Design review of a nanobody against a Flavihumibacter thioredoxin domain-containing protein

The target is a thioredoxin domain-containing protein from Flavihumibacter, or possibly one domain of it.

Target sequence: MKKLLFACILAGGLLPACDNSMKPRTSNSFEEMNQKNKLAGSALPSLQLVTIKNEAFDLASLKGKKVLVNLWASWCPPCLEEMPSLDRLYATMDTNKATIVLLNVDKDRKKGVEFALKNGIQSPVYFAEESLPSLFDVSGLPTSFIFNEKGELVDRLEGARDYNAPAYHEFFQ

Starting nanobody (VHH), numbered sequentially rather than by an antibody scheme: EVQLVESGGGLVQAGGSLRLSCVASGIIINNGLMAWYRQPPGNERDWVATIARSDTNYADSVKGRFTVSRDNAKNTLYLQMNSLEPEDTATYYCWDSRSDIWGQGTLVTVSS

Folding the sequences together gives this model.
């Protein structure tokens, strides 16, 4: 779906028509996209996480690997729509070289845990034990961040997409 | 609206060279994951090359002959194609991860 880069939910109260005017956020979408691209100089941050089994994990410990950090919530339908593709991408990774971090942001962690178990999510699911770093202060879900093995930010990806596309497989191998 | 526009295709004899361009508008392409794909006549679209920041990767069939690069000042992704073979005949497409869109493509025909 090449034409649907932004959800039409941005303009609040304007849902009756998404026809001849983009109904983006109240700010200029081009400037917002370019502002987000300026974050490309950011690095993989330290962040204390836990697994579903409450095993401690520091996000920064993944330096040396290519990392996809996906911010998602159990109440976020587009997040859920893309998860099968994240699982297919994860299934081909050499976990010594690359991984996916499904960072759940439900305010009630129990809902995120219950959802992950019920739906058989194959990619690794994590929960934050502290406030998220500013890099992960996102305006919408899903949002993904791709880091190279030097911990450098490659992309900030807003909205659902097909992570099973060949270019992602080639990057993460 | 984000757009990717490929150009630089054409007819070239085997052994020749072409440089494809993909000009982006509506997005700044710095550092992001981008790729070239190609679709040979009557076939599926195949991956050709990927660039992420300065890291590049290539399909085995083009390795050593093709070079992907980008010029951030011109907001343009390039594919330098050398030692072209008839098997390189295809429509070449640019793809950008952030916008998740494709260009309209540029046709490359390599004759014997």
């Amino acid at each position: 779906m090449k034409k649907l880069l932004f959800a039409c939910i941005l303009a609040g109260g304007l849902l009756p028509a998404c026809d001849n005017s983009m109904k983006p956020r109240t700010s200029n979408s081009f400037e917002e996209m370019n502002q987000k691209n300026k974050l490309a100089g950011s690095a993989l941050p330290s962040l204390q996480l836990v697994t579903i089994k409450n095993e401690a994990f520091d996000l920064a410990s993944l330096k040396g690997k290519k990392v996809l950090v996906n911010l998602w919530a159990s109440w976020c339908p587009p997040c859920l729509e893309e998860m099968p593709s994240l699982d297919r991408l994860y299934a081909t990774m050499d976990t010594n070289k690359a991984t996916i971090v499904l960072l759940n942001v439900d305010k009630d962690r129990k809902k995120g845990v219950e959802f992950a178990l019920k739906n058989g999510i194959q990619s690794p699911v994590y929960f934050a034990e502290e406030s998220l770093p500013s890099l992960f202060d996102v305006s919408g879900l899903p949002t993904s961040f791709i880091f190279n093995e030097k911990g450098e930010l490659v992309d900030r990806l807003e909205g659902a997409r097909d992570y099973n596309a060949p270019a992602y497989h080639e990057f993460f191998q | 609206e984000v757009q990717l526009v490929e150009s630089g295709g054409g007819l070239v004899q085997a052994g020749g060279s072409l440089r494809l361009s993909c000009v982006a508008s509506g997005i700044i392409i710095n550092n992001g994951l981008m790729a070239w794909y190609r679709q040979p006549p009557g076939n599926e679209r195949d991956w050709v090359a990927t660039i992420a920041r300065s890291d590049t990767n290539y399909a085995d069939s083009v390795k050593g002959r093709f070079t992907v690069s980008r010029d951030n000042a011109k907001n343009t992704l390039y594919l330098q194609m050398n030692s072209l073979e008839p098997e390189d005949t295809a429509t070449y497409y640019c793809w950008d991860s952030r916008s998740d869109i494709w260009g309209q493509g540029t046709l490359v025909t390599v004759s014997s």

All structures and binding outcomes described here are computed predictions, and none has been measured.

1. The short version for Asn31Phe, in CDR1: likely better binding. The starting asparagine only grazes the target's Ala40 and Val154, whereas phenylalanine lies against Leu39, Ala40 and the stretch from Leu153 to Arg156. This largely nonpolar patch probably rewards a broad hydrophobic ring. The binder's Gly32 also gains a backbone-to-backbone hydrogen bond with target Val154. The gain comes even though binder Arg98 gives up its salt bridge to target Asp155 and its packing there and on Leu157. This variant becomes the working design.

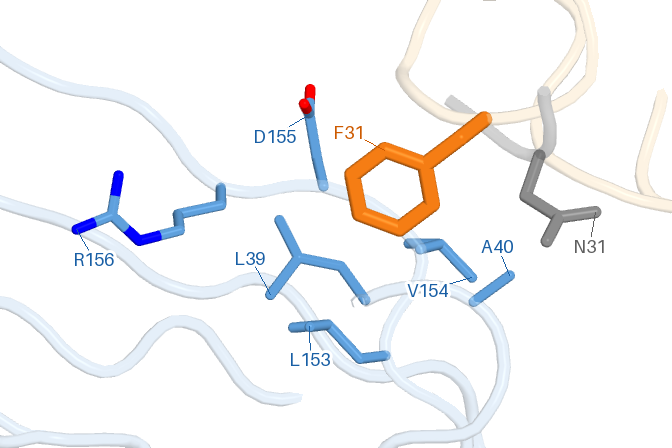
Asn31Phe beside target Leu39, Ala40 and Leu153 to Arg156, with the old side chain gray, the new one orange and target residues blue. These views use one predicted model apiece and draw its polar contacts as dashes; the text goes by what most predictions agree on, which may be fewer bonds.

2. In the Leu33Ile variant, also a CDR1 change, predicted binding is about as strong as in the working design. Both residues hydrogen-bond to target Asp155 through their backbone and rest against Tyr168 and Phe171. Isoleucine trades side-chain contact with target Ala167 for contact with Asp155. The two equally sized hydrophobic residues seem to serve this aromatic surface equally well, and Leu33 stays.

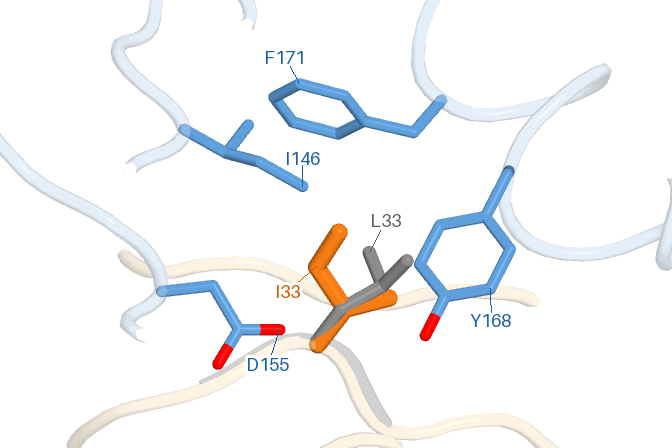
Leu33Ile with target Ile146, Asp155, Tyr168 and Phe171, the old binder superimposed on the new pose.

3. As I read the prediction, combining Phe31His in CDR1 with Arg53Gln and Asp55Pro in CDR2 is a large loss for binding. Histidine keeps only Leu39 from the ring's target patch and adds a hydrogen bond to the backbone of Asn37. Arg53 hydrogen-bonds to the target backbone at Ala40 and Leu153 and lies along Glu152 and Val154, but the shorter glutamine hardly reaches this area. Proline removes an acidic side chain near target Glu149 and makes no lasting contact. The blame cannot be divided among the three, and none is kept.

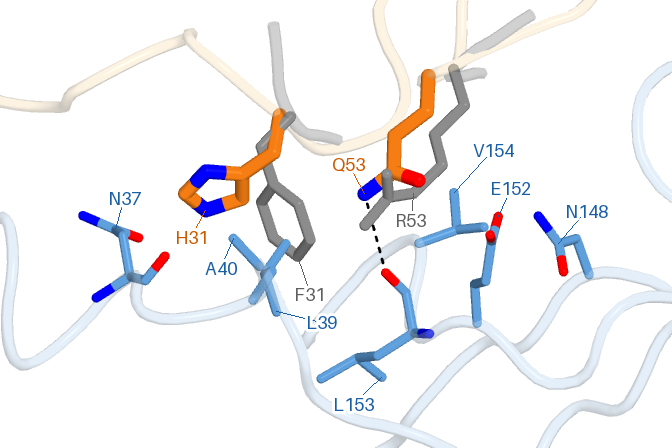
Phe31His and Arg53Gln among target Asn37, Leu39, Ala40 and Glu152 to Val154.

4. The Thr50Pro variant, in CDR2, has been compared with the working design, and its predicted binding is worse. Threonine only brushes target Ala167, and proline brushes Ala167 and Glu170, while binder Asp55 gains a hydrogen bond to target Asn148. These contacts do not explain the decline. Proline restricts the backbone and lacks an amide hydrogen, so it may disturb the base of the loop. Thr50 is retained.

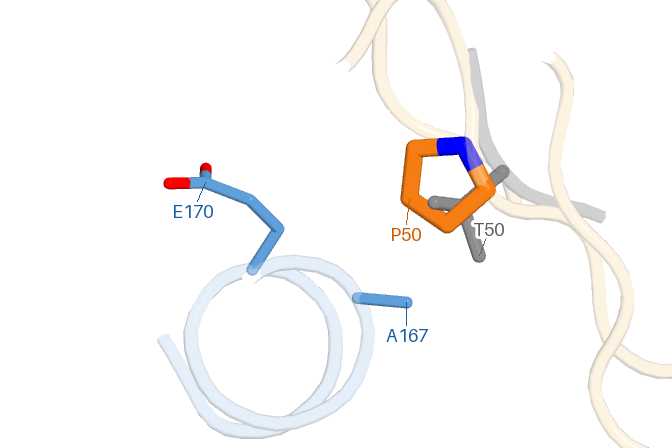
Thr50Pro near target Ala167 and Glu170, with the old binder superimposed on the new pose.

5. In brief, for Thr50His and Asn57Ser in CDR2 together with Ser97Met in CDR3: likely much worse binding. No reliable complex is predicted, so only the old contacts can be described. Thr50 is at the fringe of the interface, Asn57 lies against target Glu170 and hydrogen-bonds to its backbone, and Ser97 hydrogen-bonds to target Asp155 and, through its own backbone, to Arg161. Added bulk or lost polar contacts could be responsible, and all three substitutions are dropped.

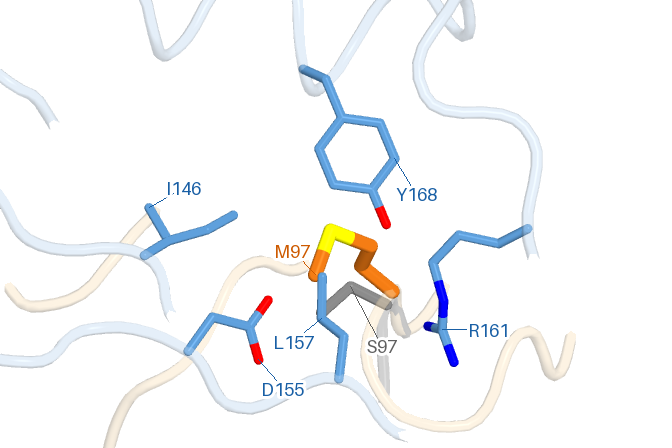
Ser97Met, superimposed on the earlier design's pose, with target Ile146, Asp155, Leu157, Arg161 and Tyr168.

6. With Asn57Lys in CDR2, the modelled hold on the target is stronger than in the working design. Asparagine engages only target Glu170, while lysine hydrogen-bonds to the backbone of both Glu170 and Gln173. A long, positive side chain plausibly suits the backbone oxygens at the end of this target helix, enough to offset the nearby like charge of target Lys66. Lys57 joins the working design.

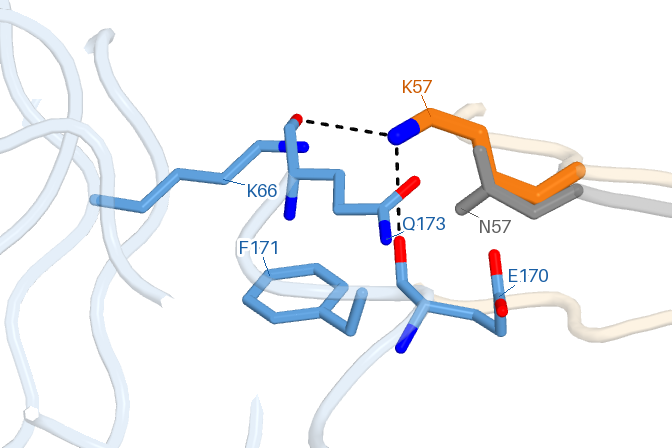
Asn57Lys with target Lys66, Glu170, Phe171 and Gln173.

7. I take Ala52Gly, in CDR2, to be a large predicted loss for binding. The alanine methyl group sits against target Phe171, and glycine is left with only a faint contact to Val154. Next door, binder Arg53 loses its salt bridge to target Glu152 and its packing on Val154, although binder Leu33 now reaches Val154. With these neighbors, removing the methyl may leave a gap and loosen the loop. The working design keeps Ala52.

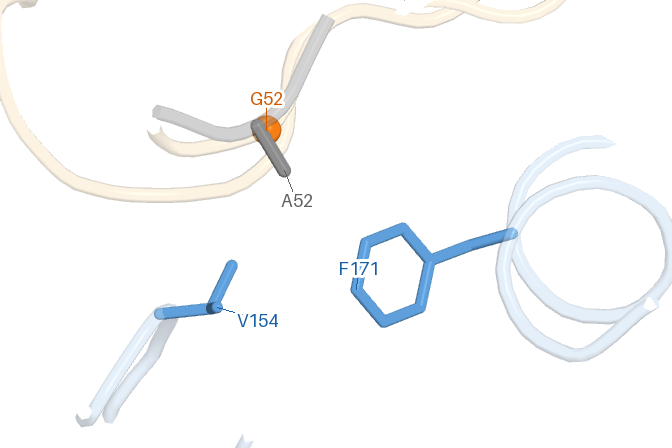
Ala52Gly near target Val154 and Phe171.

8. Leu33Ile has been assessed again, now with Lys57 present, and its predicted binding is equivalent to the working design's. As before, the backbone hydrogen bond to target Asp155 and the contacts with Tyr168 and Phe171 persist, while the side chain exchanges Ala167 for Asp155. Binder Ser97 also settles against target Tyr168. The swap again looks like an even trade, so the working design is unchanged.

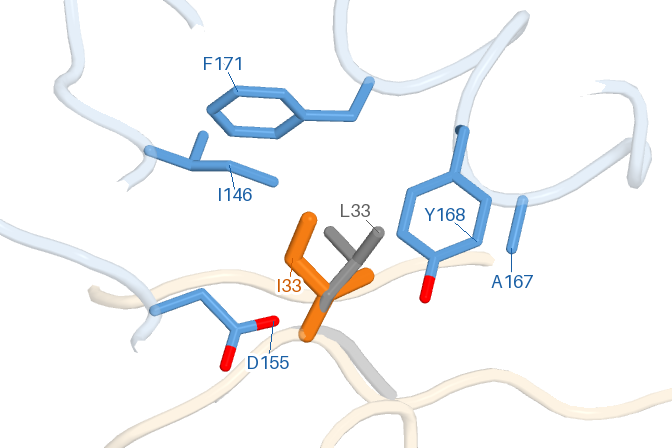
Leu33Ile with target Ile146, Asp155, Ala167, Tyr168 and Phe171.

9. The short version for Phe31Lys: likely far worse binding. Lysine abandons the patch that phenylalanine covers and only skims target Val154. Binder Gly32 loses its backbone hydrogen bond to Val154, and binder Arg53 loses its bond to the target backbone at Ala40. New CDR3 contacts with target Leu157, Arg161 and Tyr168 do not compensate. A flexible, charged chain is probably a poor match for a nonpolar patch bordered by target Arg156, and Phe31 stays.

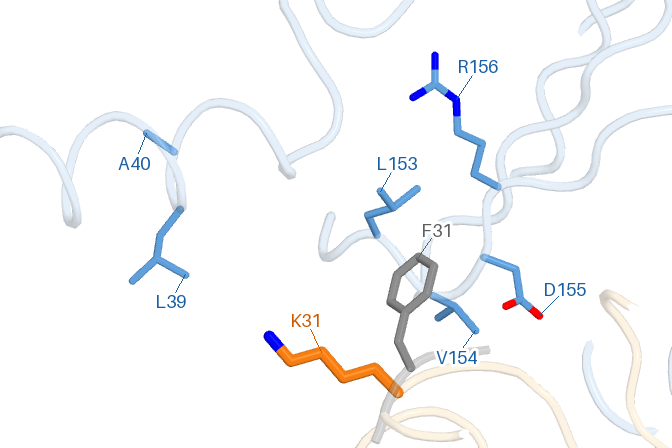
Phe31Lys with target Leu39, Ala40 and Leu153 to Arg156.

10. In the variant carrying Gly26Leu, Ile28Leu and Phe31Val, all in CDR1, binding is expected to be weaker than in the working design. Positions 26 and 28 leave target Lys36, with Leu26 grazing Ser29 and Met33, and Leu28 lying against Phe30, Met33 and Asn34. Valine retains only target Leu39 from the ring's patch. This suggests that position 31 needs size as well as hydrophobicity, although its effect is not isolated here. The set is not carried forward.

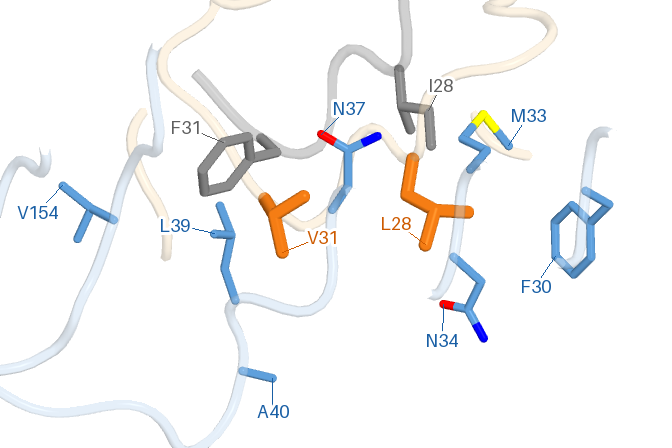
Phe31Val and Ile28Leu with target Phe30, Met33, Asn34, Leu39, Ala40 and Val154.

11. The way I see it, Ile27Leu, Leu33Phe and Ala35Arg together in CDR1 are a large loss for predicted binding. The variant yields no trustworthy pose. In the working design, Ile27 and Ala35 make only glancing contacts with target Lys36 and Ala167, respectively, while Leu33 nestles against Ala167, Tyr168 and Phe171. The larger residues at 33 and 35 may crowd that helix, but no single substitution can be blamed. All are discarded.

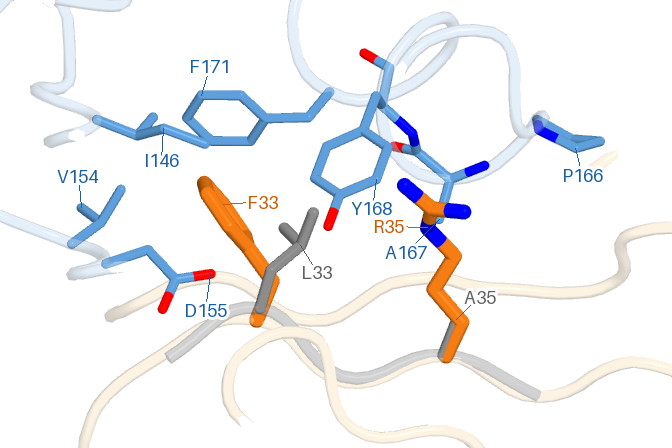
Leu33Phe and Ala35Arg, superimposed on the earlier design's pose, with target Val154, Asp155, Pro166 to Tyr168 and Phe171.

12. The Thr56Ile variant, in CDR2, has been set against the working design, and its computed binding is about the same. Neither threonine nor isoleucine makes a persistent contact with the target, so the added hydrophobic surface presumably has nothing to bury itself against. Thr56 remains.

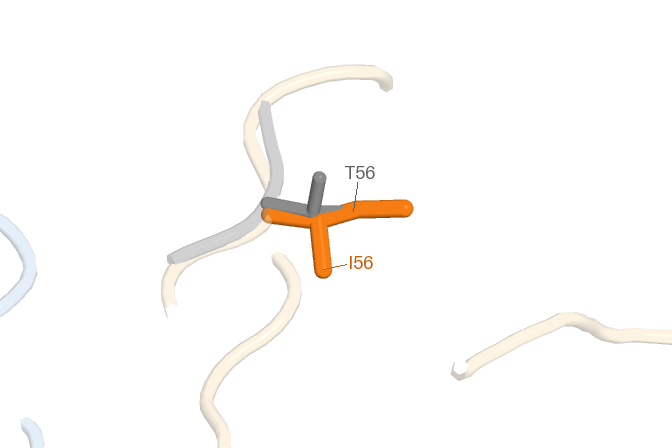
Thr56Ile, with no target residue close enough to be drawn.

13. In short, for Gly32Arg in CDR1: likely much worse binding. Gly32 pairs its backbone with that of target Val154, and with arginine there the complex has no dependable predicted arrangement. Such close backbone pairing may leave little room for a side chain, or may need a conformation that glycine adopts most easily. Gly32 is kept.

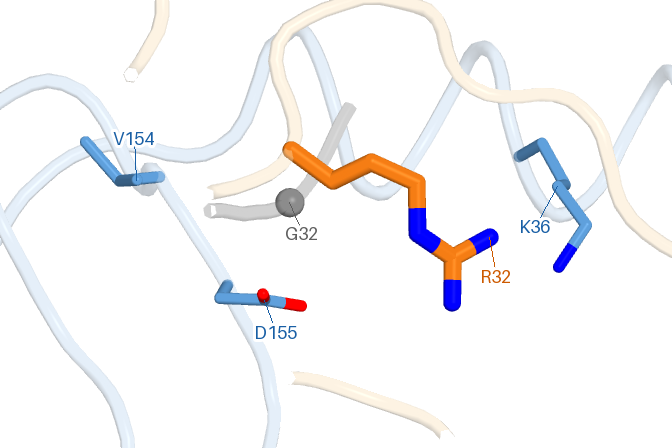
Gly32Arg with target Lys36, Val154 and Asp155.

14. With Phe31His, Gly32Ser and Lys57Arg combined, the predicted association is weaker than in the working design. Histidine touches target Ala40 and Val154 and hydrogen-bonds to the Val154 backbone, but covers much less than phenylalanine. Serine loses the backbone pairing that glycine makes. Arginine preserves lysine's hydrogen bonds to target Glu170 and Gln173 and adds packing against both. The contacts point toward the CDR1 substitutions as the cost, without separating them, and the working design stands.

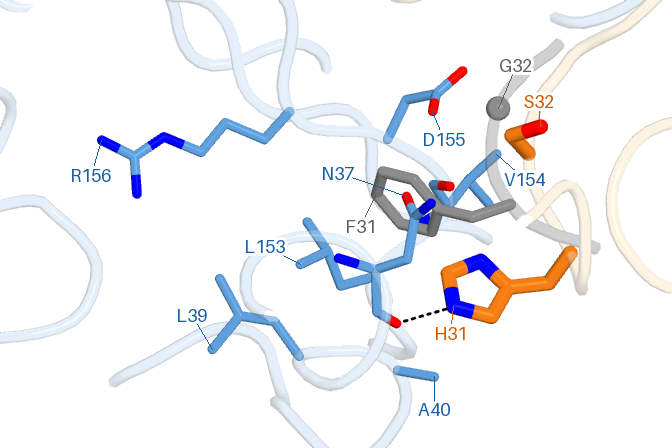
Phe31His and Gly32Ser with target Leu39, Ala40 and Leu153 to Arg156.

15. I read Ser97Met on its own as a large predicted loss for binding. Serine hydrogen-bonds to target Asp155 and, by its backbone, to Arg161, whereas the methionine variant has no credible pose. Methionine is longer and has no hydroxyl to offer the carboxylate, and either difference could matter. This substitution may have been enough to account for design 5, which leaves its two companions there unjudged. Ser97 stays.

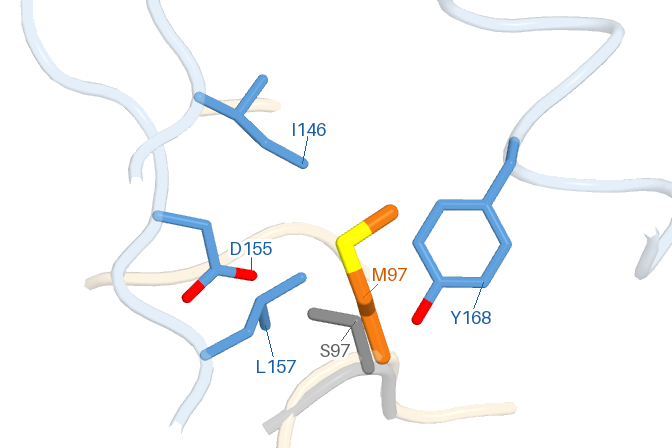
Ser97Met with target Ile146, Asp155, Leu157 and Tyr168.

16. The Ser97Asn variant has been compared with the working design, and its modelled binding is far worse. Again no reliable pose emerges. Asparagine can donate hydrogen bonds, so polarity alone appears insufficient. Taken with methionine, the result suggests that the space beside target Asp155 calls for serine's small size and particular geometry. The substitution is dropped.

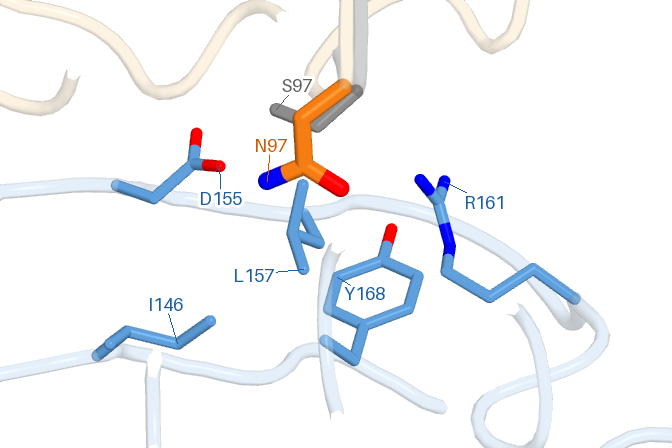
Ser97Asn, superimposed on the earlier design's pose, with target Ile146, Asp155, Leu157, Arg161 and Tyr168.

17. The short version for Ile28Asp, Leu33Ile and Ala52Gly together: likely better binding. Position 28 gives up its contact with target Lys36 and gains no steady replacement. Ile33 keeps the backbone hydrogen bond to target Asp155 and, though it leaves Ala167, now packs against Ile146, Val154, Asp155, Tyr168 and Phe171. Gly52 only skims target Phe171, but binder Asp55 comes to rest against that ring. Alone, Leu33Ile is neutral and Ala52Gly strongly unfavorable, so the two may complement each other through repacking. Asp28 is never tested alone and could also contribute. All three enter the working design.

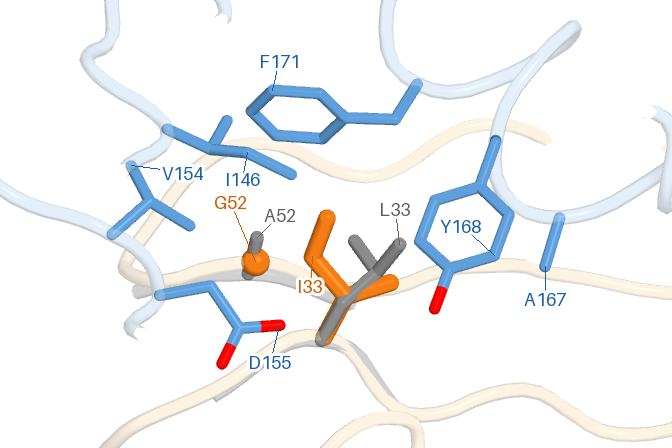
Leu33Ile and Ala52Gly with target Ile146, Val154, Asp155, Ala167, Tyr168 and Phe171.

18. In the Arg98Pro variant, in CDR3, predicted binding is weaker than in the working design. Arginine only brushes target Asp155 to Leu157 and Arg161, while proline packs against Asp155 and makes a backbone hydrogen bond to Arg161. Binder Asp28, Ser97 and Asp100 gain contacts too, though binder Phe31 loses touch with target Arg156. The contacts do not readily explain the decline, which might reflect backbone strain or the loss of a positive charge near target Asp155. Arg98 is retained.

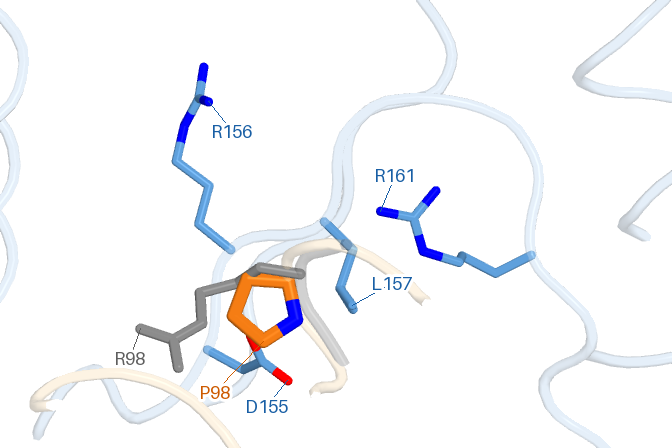
Arg98Pro with target Asp155, Arg156, Leu157 and Arg161.

The best design overall is design 17, which carries Ile28Asp, Asn31Phe, Leu33Ile, Ala52Gly and Asn57Lys. It is predicted to bind far better than the starting nanobody, and its interface is modelled with confidence.

Final sequence: EVQLVESGGGLVQAGGSLRLSCVASGIDINFGIMAWYRQPPGNERDWVATIGRSDTKYADSVKGRFTVSRDNAKNTLYLQMNSLEPEDTATYYCWDSRSDIWGQGTLVTVSS

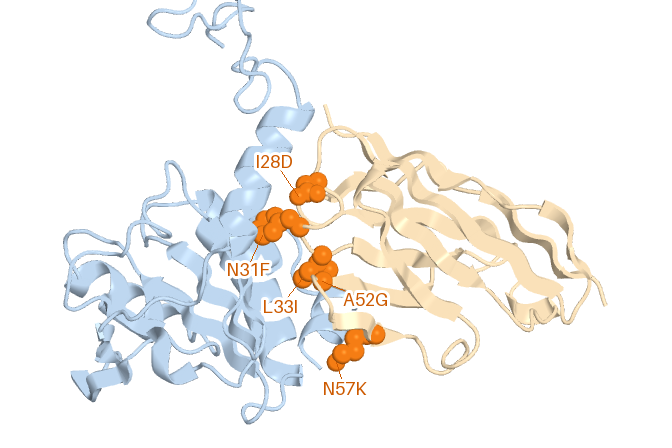
The final complex, with the target pale blue, the binder pale orange and the side chains that differ from the start as orange spheres.

The predictions favor a binder that spans the target's Val154 to Arg156 strand and its final helix. CDR1 does best with a large hydrophobic ring at 31 over target Leu39, Ala40 and Val154, and glycine at 32 for backbone pairing. Position 33 wants leucine or isoleucine against target Tyr168 and Phe171. In CDR2, the favored residues are arginine at 53, reaching target Glu152 and nearby backbone, and lysine at 57, at the end of the helix. In CDR3, serine at 97 is the preferred partner for target Asp155. Binder Tyr37, Trp47 and Trp95 supply aromatic contacts with the helix throughout, although their importance is untested.

The predictions argue against lysine at 31, arginine at 32, methionine or asparagine at 97, and proline at 50 or 98. Histidine and valine at 31, and extra bulk at 33 and 35, also look unpromising, but appear only in combinations. Glycine at 52 is favored only in the company of Ile33 and Asp28, so those three are best carried together.